# An antibody Fv against ribosomal protein bS16

The starting design is an antibody Fv that meets its target with both chains. The target is bS16 from Spirochaetota, a protein of the small ribosomal subunit.

Target sequence: MVKIRLKRFGTKKRPYYRIVVAESRNPRDGRVLDEVGLYHPIEKDPEKQIVVKEEQVREWLKRGAQPSETVKRLLNKKNITVK

Starting design: VH: QVQLQESGPGLVAPSQSLSITCTVSGFSLDEYMLNWVRQPPGKGLEWLGMIDLEDDATYNSALKSRLSISKDNSKSQVFLKMNSLHTDDTARYYCARLDPGISFYWGQGTTLTVSS VL: DIVLTQSPASLSASVGETVTITCRASGNIYKNLAWYQQKQGKSPQLLVYYASSLADGVPSRFSGSGSGTQYSLKINSLQPEDFGSYYCQHGLELPFTFGGGTKLEIK

Computed backbone of the complex, before any changes:
């Protein structure tokens, strides 16, 4: 199953996430297939808060990648509608 | 306060292996990701890899077959290992903390010379 | 991989002059660009992050700008301590890559 999920990237006090496409969560094999954005939840500037590589995300969704609930919300904020 | 100190062998023969330790203080490896970067004499900066908070390591693809990054949070240490050294691996090796805004806070660096 | 092309590779200037260094990315990096200063024999030090935000303690004569694929570092009224090497670095995705550097020398 190919998923689009958040992968922790920043500090606990100022979390940053990578928006990644992955098949596995095994840290050692690093099965991140693609990186499609960044999410900085406490950032107030919308341009800095959510970065999405729109064309790449749309291609992965077309191929059947399944976004997590949080990723769905982020994509919808960027006008990439996911049911 | 925040410090990153690299230590390594200094001089190594070709075909041998490198092991460099980054010892950190003033912050926790439970909270920050660490990167390794090298700089050959008179040359630019080359990213080698990163170890994240989930212990996943990502490597420079050109060097991936020879690199291993690991850490021991209880000792506040991150390790870089590189096999099959060439003279071209002569460089100053840095560890760097990944800070907010996706920028680096650099250690002092340690020099590796690969020579017969 | 995103390639950063930095120019010029070297630059000579006098104290008091204004210089601009550029960094071009092979793809959109959405302002995820940092600038570092490296003096001879020292570690790199952060000047600018997120294209235009100055790091703490950096003099206001330094400024960063840009978006998309084109970014610049400007140094107004050069001081003797500003001579050294400058590197851009993107943080959009792994691998994090660096520009080739710009050596700024006193004329």
């Amino acid at each position: 199953m190919v998923k689009i999920r958040l992968k922790r990237f920043g500090t606990k006090k100022r979390p940053y996430y990578r928006i990644v496409v992955a098949e596995s969560r095994n840290p050692r094999d690093g099965r991140v297939l693609d990186e499609v954005g960044l999410y900085h939840p406490i950032e107030k500037d919308p341009e800095k808060q959510i970065v999405v590589k729109e064309e790449q995300v749309r291609e992965w969704l077309k191929r059947g990648a399944q976004p997590s609930e949080t990723v769905k919300r982020l994509l919808n904020k960027k006008n990439i509608t996911v049911k | 306060q925040v410090q990153l100190q690299e230590s390594g062998p200094g001089l190594v023969a070709p075909s041998q292996s490198l092991s460099i330790t980054c010892t950190v203080s003033g912050f926790s490896l439970d909270e920050y990701m660490l990167n390794w970067v090298r700089q050959p004499p008179g040359k630019g900066l080359e990213w080698l890899g990163m170890i994240d908070l989930e212990d996943d390591a990502t490597y420079n693809s050109a060097l991936k077959s020879r690199l291993s990054i690991s850490k021991d949070n209880s000792k506040s240490q991150v390790f870089l290992k590189m096999n099959s050294l060439h003279t071209d691996d002569t460089a100053r090796y840095y560890c760097a903390r990944l800070d907010p805004g996706i920028s680096f806070y650099w250690g002092q660096g340690t020099t590796l010379t690969v020579s017969s | 991989d995103i390639v950063l092309t930095q120019s010029p590779a070297s630059l000579s200037a006098s104290v008091g002059e204004t210089v601009t260094i550029t960094c071009r990315a092979s793809g959109n990096i959405y302002k995820n660009l940092a600038w570092y200063q490296q003096k001879q024999g020292k570690s790199p030090q952060l000047l600018v992050y997120y294209a235009s935000s100055l790091a703490d303690g950096v003099p206001s004569r330094f400024s960063g700008s840009g978006s998309g694929t084109q970014y610049s570092l400007k140094i107004n009224s050069l001081q003797p301590e500003d001579f050294g090497s400058y590197y851009c670095q993107h943080g959009l995705e792994l691998p994090f890559t660096f520009g080739g550097g710009t050596k700024l020398e006193i004329k």

Residues are numbered sequentially along each chain, not by an antibody numbering scheme. All structures and binding changes here are computational predictions, not observations.

The target's Phe9 is surrounded by heavy-chain Met33, Met50, Leu98 and Ile102 and light-chain Phe96. Nearby, heavy-chain Asp52 and Asp56 form salt bridges with the target's Lys7. The light chain also reaches the target's Arg18, Glu35 and several residues from Glu47 to Lys53.

Each variant is built on the best design so far, called the template, and compared with it.

## The heavy-chain loops and the target's basic stretch

Our model estimates that heavy-chain Pro100Gly greatly diminishes binding. In the template, this CDR-H3 proline rests against the target's Arg14. With glycine, the model cannot place the antibody reliably, so there are no new contacts to compare. Proline restricts the backbone while glycine frees it, which suggests that the loop's shape may matter here. The proline stays.

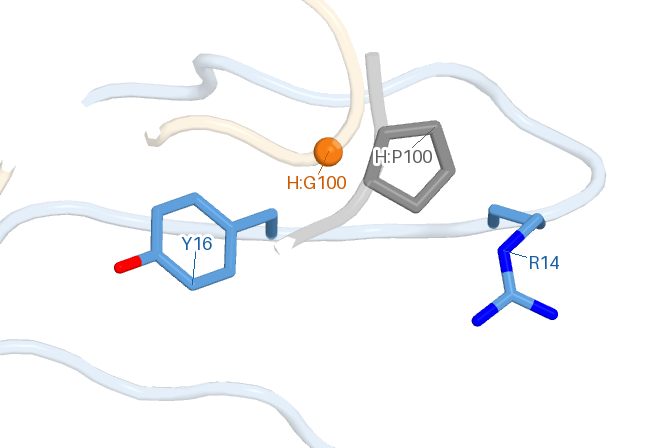
Heavy-chain Pro100Gly near the target's Arg14 and Tyr16, with the old side chain in gray, the new one in orange and target residues in blue. In every panel, a dashed line is a polar contact in that particular model; the text goes by what most predictions agree on, which may be fewer bonds.

The next variant combines heavy-chain Leu53Asp and Asp99Glu with light-chain Phe96Trp, and the predicted result is a gain in binding over the template. In CDR-H2, Leu53 simply lies against the target's Arg8. Asp53 forms a salt bridge with that arginine, contacts Thr11 and hydrogen-bonds to the backbone of Lys12. A carboxylate is a natural partner for this stretch of the target, which is rich in lysine and arginine.

Heavy-chain Glu99 only grazes the target's Tyr16, where Asp99 had no steady partner, and light-chain Trp96 keeps the contact with the target's Phe9. Elsewhere, heavy-chain Glu31 engages the target's Thr11 and Lys13, heavy-chain Asp52 bridges to its Arg8, and heavy-chain Pro100 leaves its Arg14. This comparison cannot divide the credit among the three substitutions, and all enter the new template.

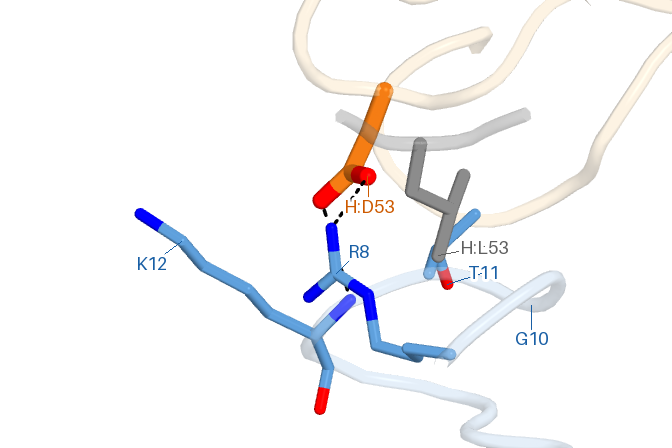
Heavy-chain Leu53Asp with the target's Arg8, Gly10, Thr11 and Lys12, the old binder laid onto the new pose.

With heavy-chain Glu31His in place, the binder is predicted to underperform the template. Both side chains at this CDR-H1 position touch the target's Lys13, and the backbone hydrogen bond to its Thr11 survives. What disappears is the salt bridge to Lys13. Histidine cannot supply a negative charge, which probably explains the loss, and Glu31 is retained.

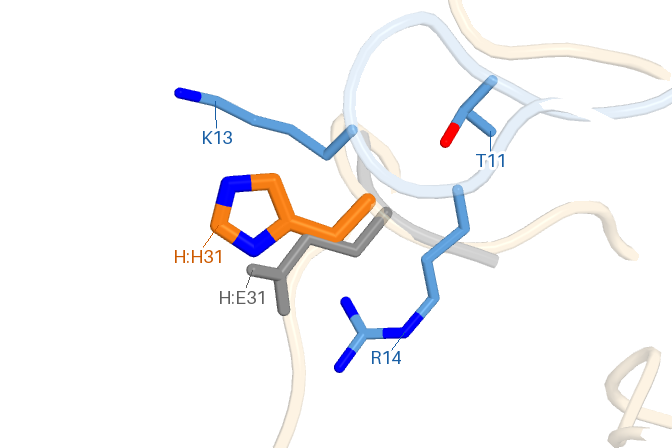
Heavy-chain Glu31His beside the target's Thr11, Lys13 and Arg14.

One position along, the model estimates that heavy-chain Tyr32Phe leaves binding essentially unchanged. Tyrosine both lies against the target's Arg14 and hydrogen-bonds to it. Phenylalanine keeps only the ring contact, while heavy-chain Glu31 also comes to touch that arginine. The hydroxyl therefore seems dispensable, but removing it brings no advantage and the template keeps tyrosine.

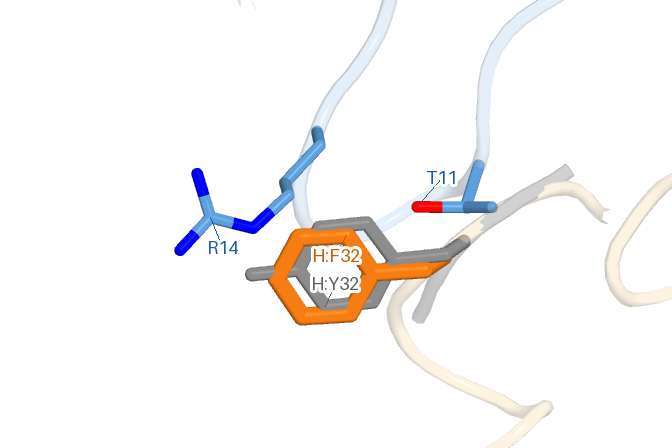
Heavy-chain Tyr32Phe with the target's Thr11 and Arg14.

## Light-chain CDR-L1 and CDR-L2

For light-chain Asn32Val, the prediction is a gain in binding over the template. The CDR-L1 asparagine makes only glancing contact with the target's Leu38 and Val51, two hydrophobic strand residues. Valine settles against both. A polar amide gives up favorable contacts with water when it sits on such a patch, so a similarly sized nonpolar side chain is plausibly the better fit. Val32 joins the template.

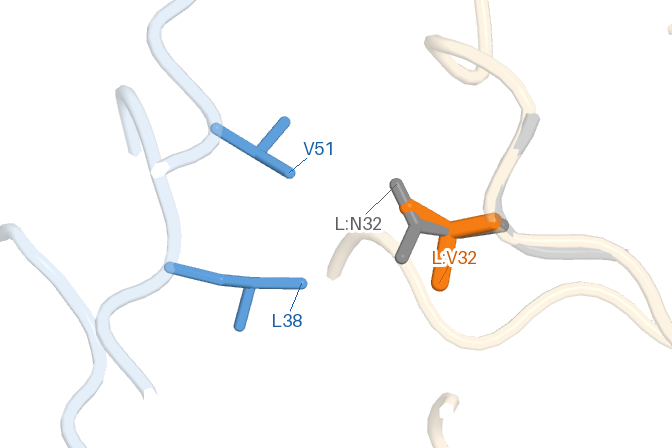
Light-chain Asn32Val with the target's Leu38 and Val51.

Carrying light-chain Ser52Asp, the binder is expected to match the template. Neither residue at this CDR-L2 position makes a lasting contact with the target. Even against a basic protein, an added negative charge seems to do little without a partner in reach. Serine remains.

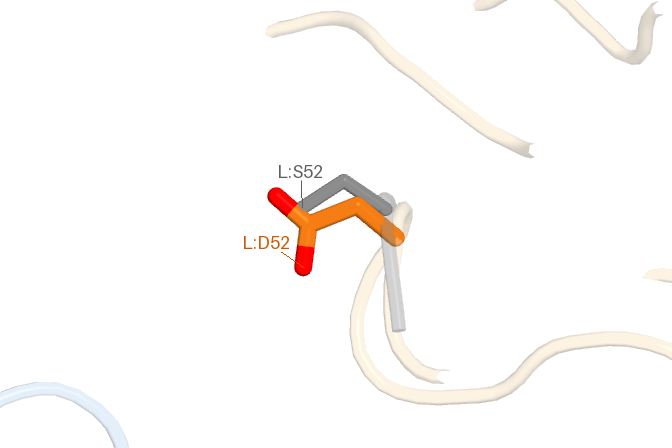
Light-chain Ser52Asp, with no target residue close enough to be drawn.

## Around the target's Phe9 and Gly10

Our model estimates that heavy-chain Asp52Glu and Ile102Lys, together with light-chain Lys31Arg, diminish binding. Heavy-chain Asp52 has a salt bridge to the target's Arg8. The longer glutamate instead lies against Phe9 and Gly10 and hydrogen-bonds to the Gly10 backbone. In CDR-H3, Lys102 trades isoleucine's contacts with the target's Phe9 and Tyr16 for a salt bridge to its Glu43. Light-chain position 31 has no steady partner with either residue.

Heavy-chain Asp30 gains contacts with the target's Thr11 and Lys13. However, heavy-chain Asp53 loses its bond to the target's Lys12 backbone, and heavy-chain Glu54 loses its bridges to Arg8 and Lys12. The new contacts apparently fail to make up for the old ones, though no single substitution can be blamed. None is kept.

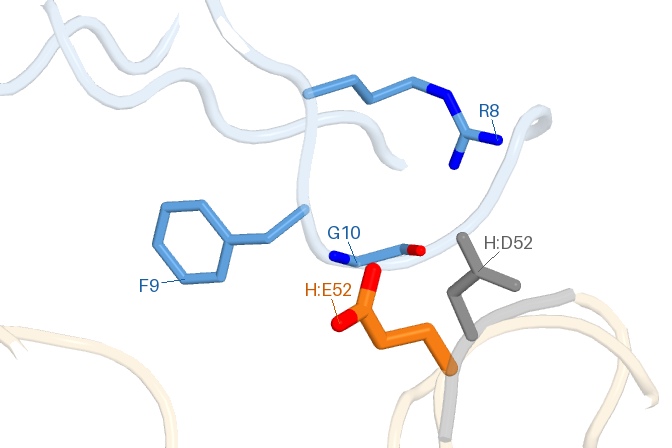
Heavy-chain Asp52Glu with the target's Arg8, Phe9 and Gly10.

When heavy-chain Met33Ala is assessed, the modelled result is a gain in binding over the template. The CDR-H1 methionine presses against the target's Phe9 and Gly10, whereas alanine just brushes those two and Thr11. Heavy-chain Glu31 also loses its contact with the target's Lys13. These thinner contacts do not explain the improvement. One possibility is that methionine crowds the target's loop and alanine gives it room. Ala33 is carried forward.

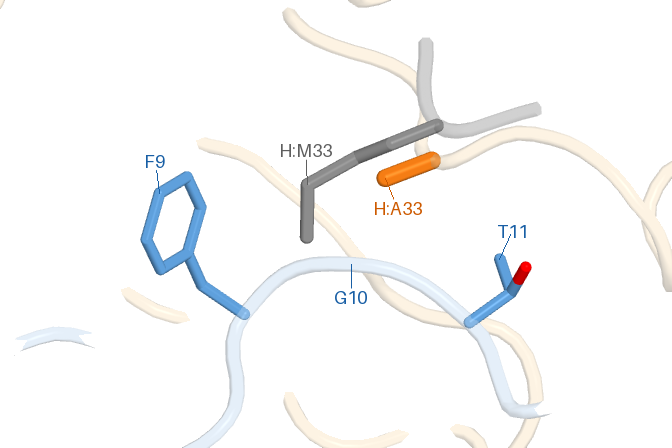
Heavy-chain Met33Ala with the target's Phe9, Gly10 and Thr11.

With heavy-chain Glu31Gln, Asp53Leu and Ile102Val in place, the binder is predicted to fall far below the template. Gln31 only skims the target's Thr11, without the earlier backbone hydrogen bond. Leu53 gives up all of aspartate's interactions with the target's Arg8, Thr11 and Lys12 for a faint touch on Gly10. Val102, one carbon smaller than isoleucine, loses the target's Phe9 and Tyr16 and scarcely reaches Leu38.

Three other heavy-chain contacts go as well: Met50 with the target's Phe9, Glu54 with its Lys12, and the Gly101 backbone with its Tyr16. Weakening the polar and hydrophobic contacts at once probably accounts for the size of the drop. The template is unchanged.

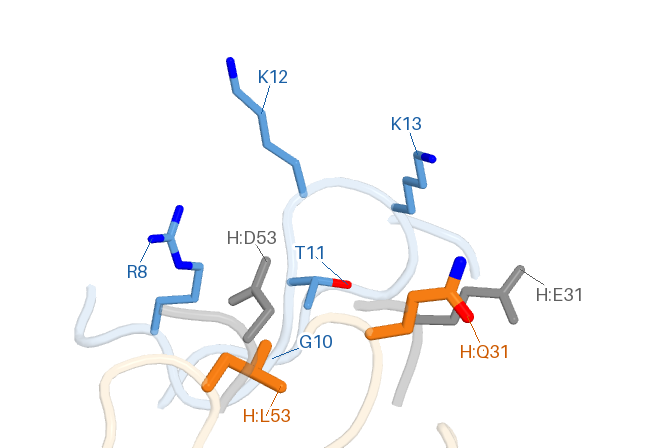
Heavy-chain Asp53Leu and Glu31Gln with the target's Arg8, Gly10, Thr11, Lys12 and Lys13.

## The target's Lys48 and Leu38

The model estimates that light-chain Tyr50His makes no real difference to binding. Either CDR-L2 ring lies against the target's Lys48, a helix residue whose long side chain offers a nonpolar surface. That contact does not appear to require tyrosine specifically, but Tyr50 stays.

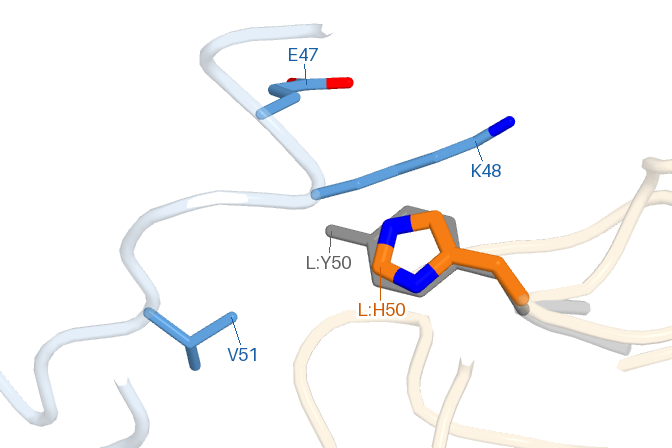
Light-chain Tyr50His with the target's Glu47, Lys48 and Val51.

For light-chain Tyr49Asn, the computed outcome is parity with the template. This framework tyrosine sits at the very edge of contact with the target's Lys48, and asparagine makes no steady contact. So marginal an interaction presumably contributes little. The substitution is not adopted.

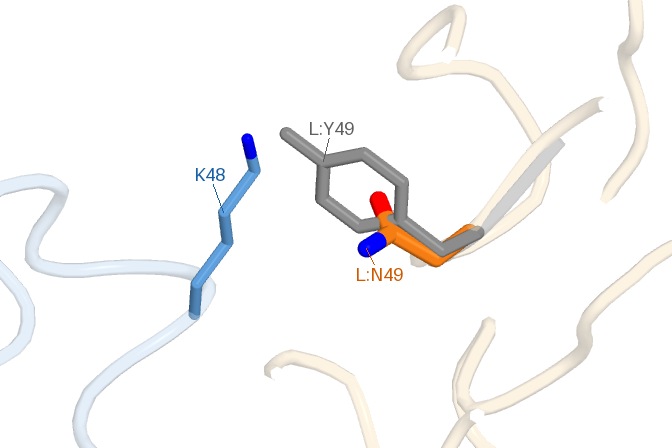
Light-chain Tyr49Asn near the target's Lys48.

With heavy-chain Ile102Phe and light-chain Tyr50Gln and Gly91Leu, the binder is expected to underperform the template. Heavy-chain Phe102 retains isoleucine's contacts with the target's Phe9, Tyr16 and Leu38 and adds His40. Light-chain Gln50 still lies against the target's Lys48. In CDR-L3, Leu91 makes only the marginal contact with the target's Leu38 that glycine made.

Light-chain Leu92 gains contact with the target's Leu38 and heavy-chain Tyr32 hydrogen-bonds to its Arg14, while the bond from the heavy-chain Gly101 backbone to its Tyr16 is lost. These contacts offer no clear explanation. The extra bulk may strain the fit, but the three substitutions cannot be separated, and all are left behind.

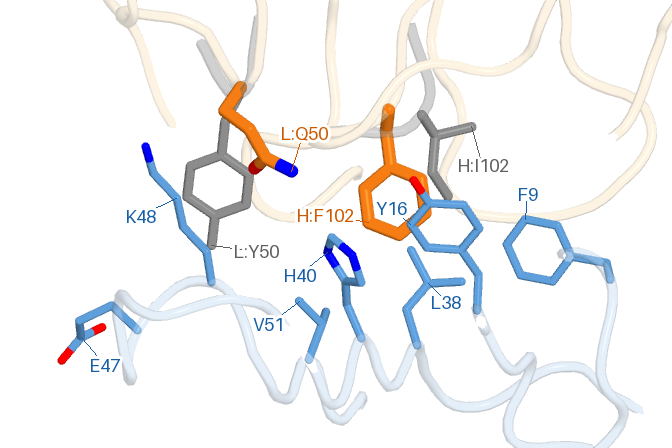
Heavy-chain Ile102Phe and light-chain Tyr50Gln with the target's Phe9, Tyr16, Leu38, His40, Glu47, Lys48 and Val51.

Our model estimates that light-chain Tyr49Ile leaves binding about the same. Like asparagine, isoleucine drops the faint contact with the target's Lys48, so this position seems to tolerate both polar and nonpolar side chains. The heavy-chain Gly101 bond to the target's Tyr16 disappears here too, suggesting that its loss alone does not explain the previous result. Tyr49 remains.

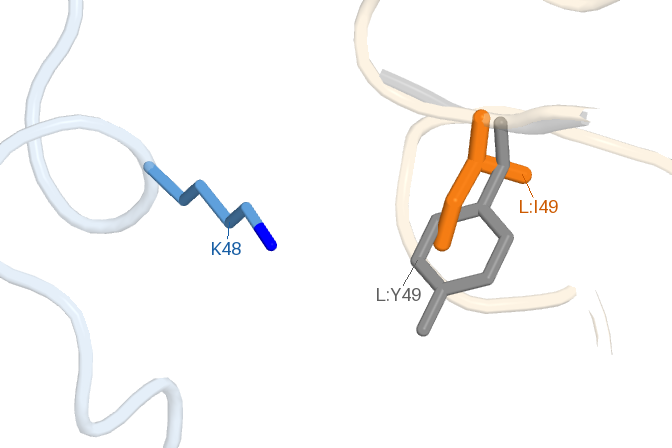
Light-chain Tyr49Ile near the target's Lys48.

## CDR-H2 and the target's Arg8 and Lys12

For heavy-chain Asp53Ser, the prediction is a loss of binding relative to the template. Serine still touches the target's Thr11 but forms neither the salt bridge to Arg8 nor the hydrogen bond to the Lys12 backbone. Heavy-chain Glu54 also loses its bridge to the target's Lys12, while heavy-chain Tyr32 gains a hydrogen bond to its Arg14. This variant isolates position 53 and suggests that being small and polar is not enough without the carboxylate. Asp53 is kept.

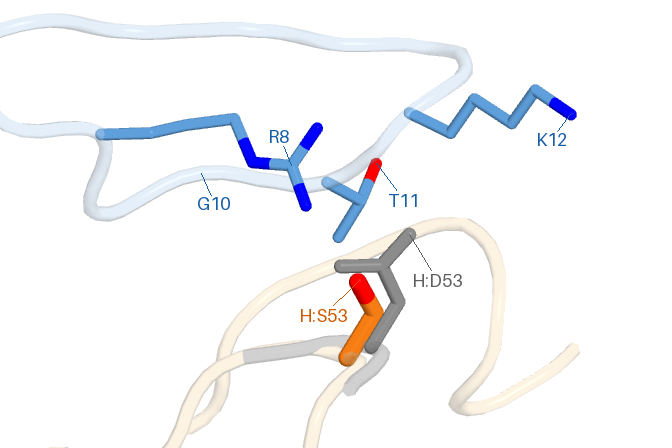
Heavy-chain Asp53Ser with the target's Arg8, Gly10, Thr11 and Lys12.

With heavy-chain Glu54Arg in place, the binder is predicted to match the template. Glutamate forms salt bridges with the target's Arg8 and Lys12. Arginine loses both and lies against Arg8, bringing like charges close. The contacts do not explain why this is tolerated, although arginines can stack and exposed salt bridges often contribute little. Glu54 stays.

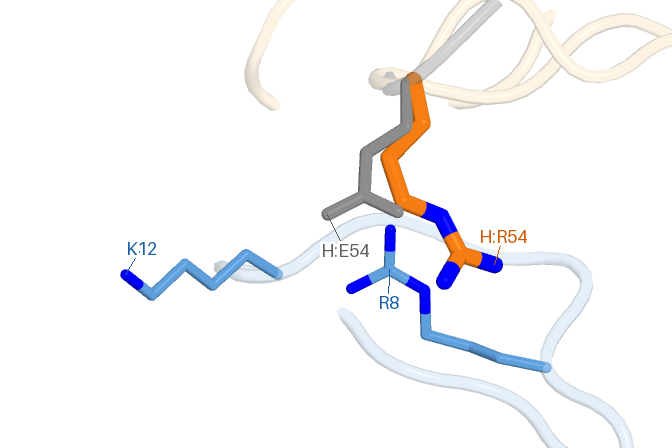
Heavy-chain Glu54Arg with the target's Arg8 and Lys12.

## What this target wants from a binder

The best design overall carries heavy-chain Met33Ala, Leu53Asp and Asp99Glu and light-chain Asn32Val and Phe96Trp. It is predicted to bind far better than the starting design, and its interface is modelled with confidence.

Final design: VH: QVQLQESGPGLVAPSQSLSITCTVSGFSLDEYALNWVRQPPGKGLEWLGMIDDEDDATYNSALKSRLSISKDNSKSQVFLKMNSLHTDDTARYYCARLEPGISFYWGQGTTLTVSS VL: DIVLTQSPASLSASVGETVTITCRASGNIYKVLAWYQQKQGKSPQLLVYYASSLADGVPSRFSGSGSGTQYSLKINSLQPEDFGSYYCQHGLELPWTFGGGTKLEIK

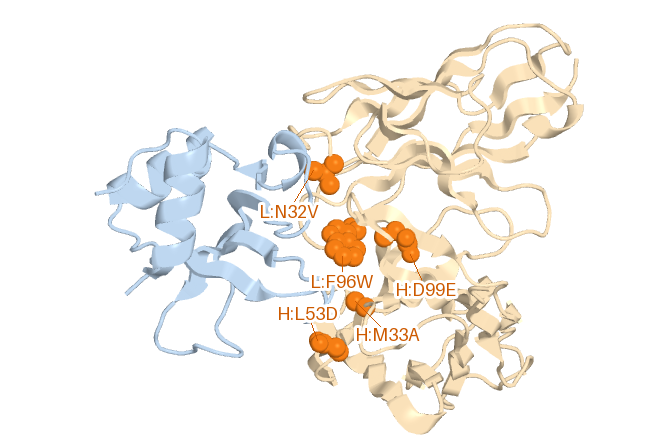
The whole final complex, with the target in pale blue, the binder in pale orange and side chains that differ from the start as orange spheres.

The predictions favor well-placed acidic side chains facing the target's basic stretch from Arg8 to Lys13. The clearest case is aspartate at heavy-chain position 53. Glutamate is also preferred to histidine at heavy-chain 31, although only its backbone bond persists in the final model. The charge at heavy-chain 54 appears to matter much less.

They also favor a nonpolar surround for the target's Phe9, supplied by heavy-chain Met50, Leu98 and Ile102 and light-chain Trp96, with a small alanine at heavy-chain 33. Light-chain Val32 suits the hydrophobic patch at the target's Leu38. Light-chain Tyr30, Leu92, Glu93 and Leu94 complete the grip on the target's Arg18, Glu35, Val51 and Lys53, though they are never varied.

The predictions argue against glycine in place of heavy-chain Pro100 and against removing the carboxylate of heavy-chain Asp53. Replacing heavy-chain Ile102 calls for caution, since every variant that does so fares worse, though always alongside other substitutions. The changes tried singly at light-chain positions 49, 50 and 52 offer no predicted gain.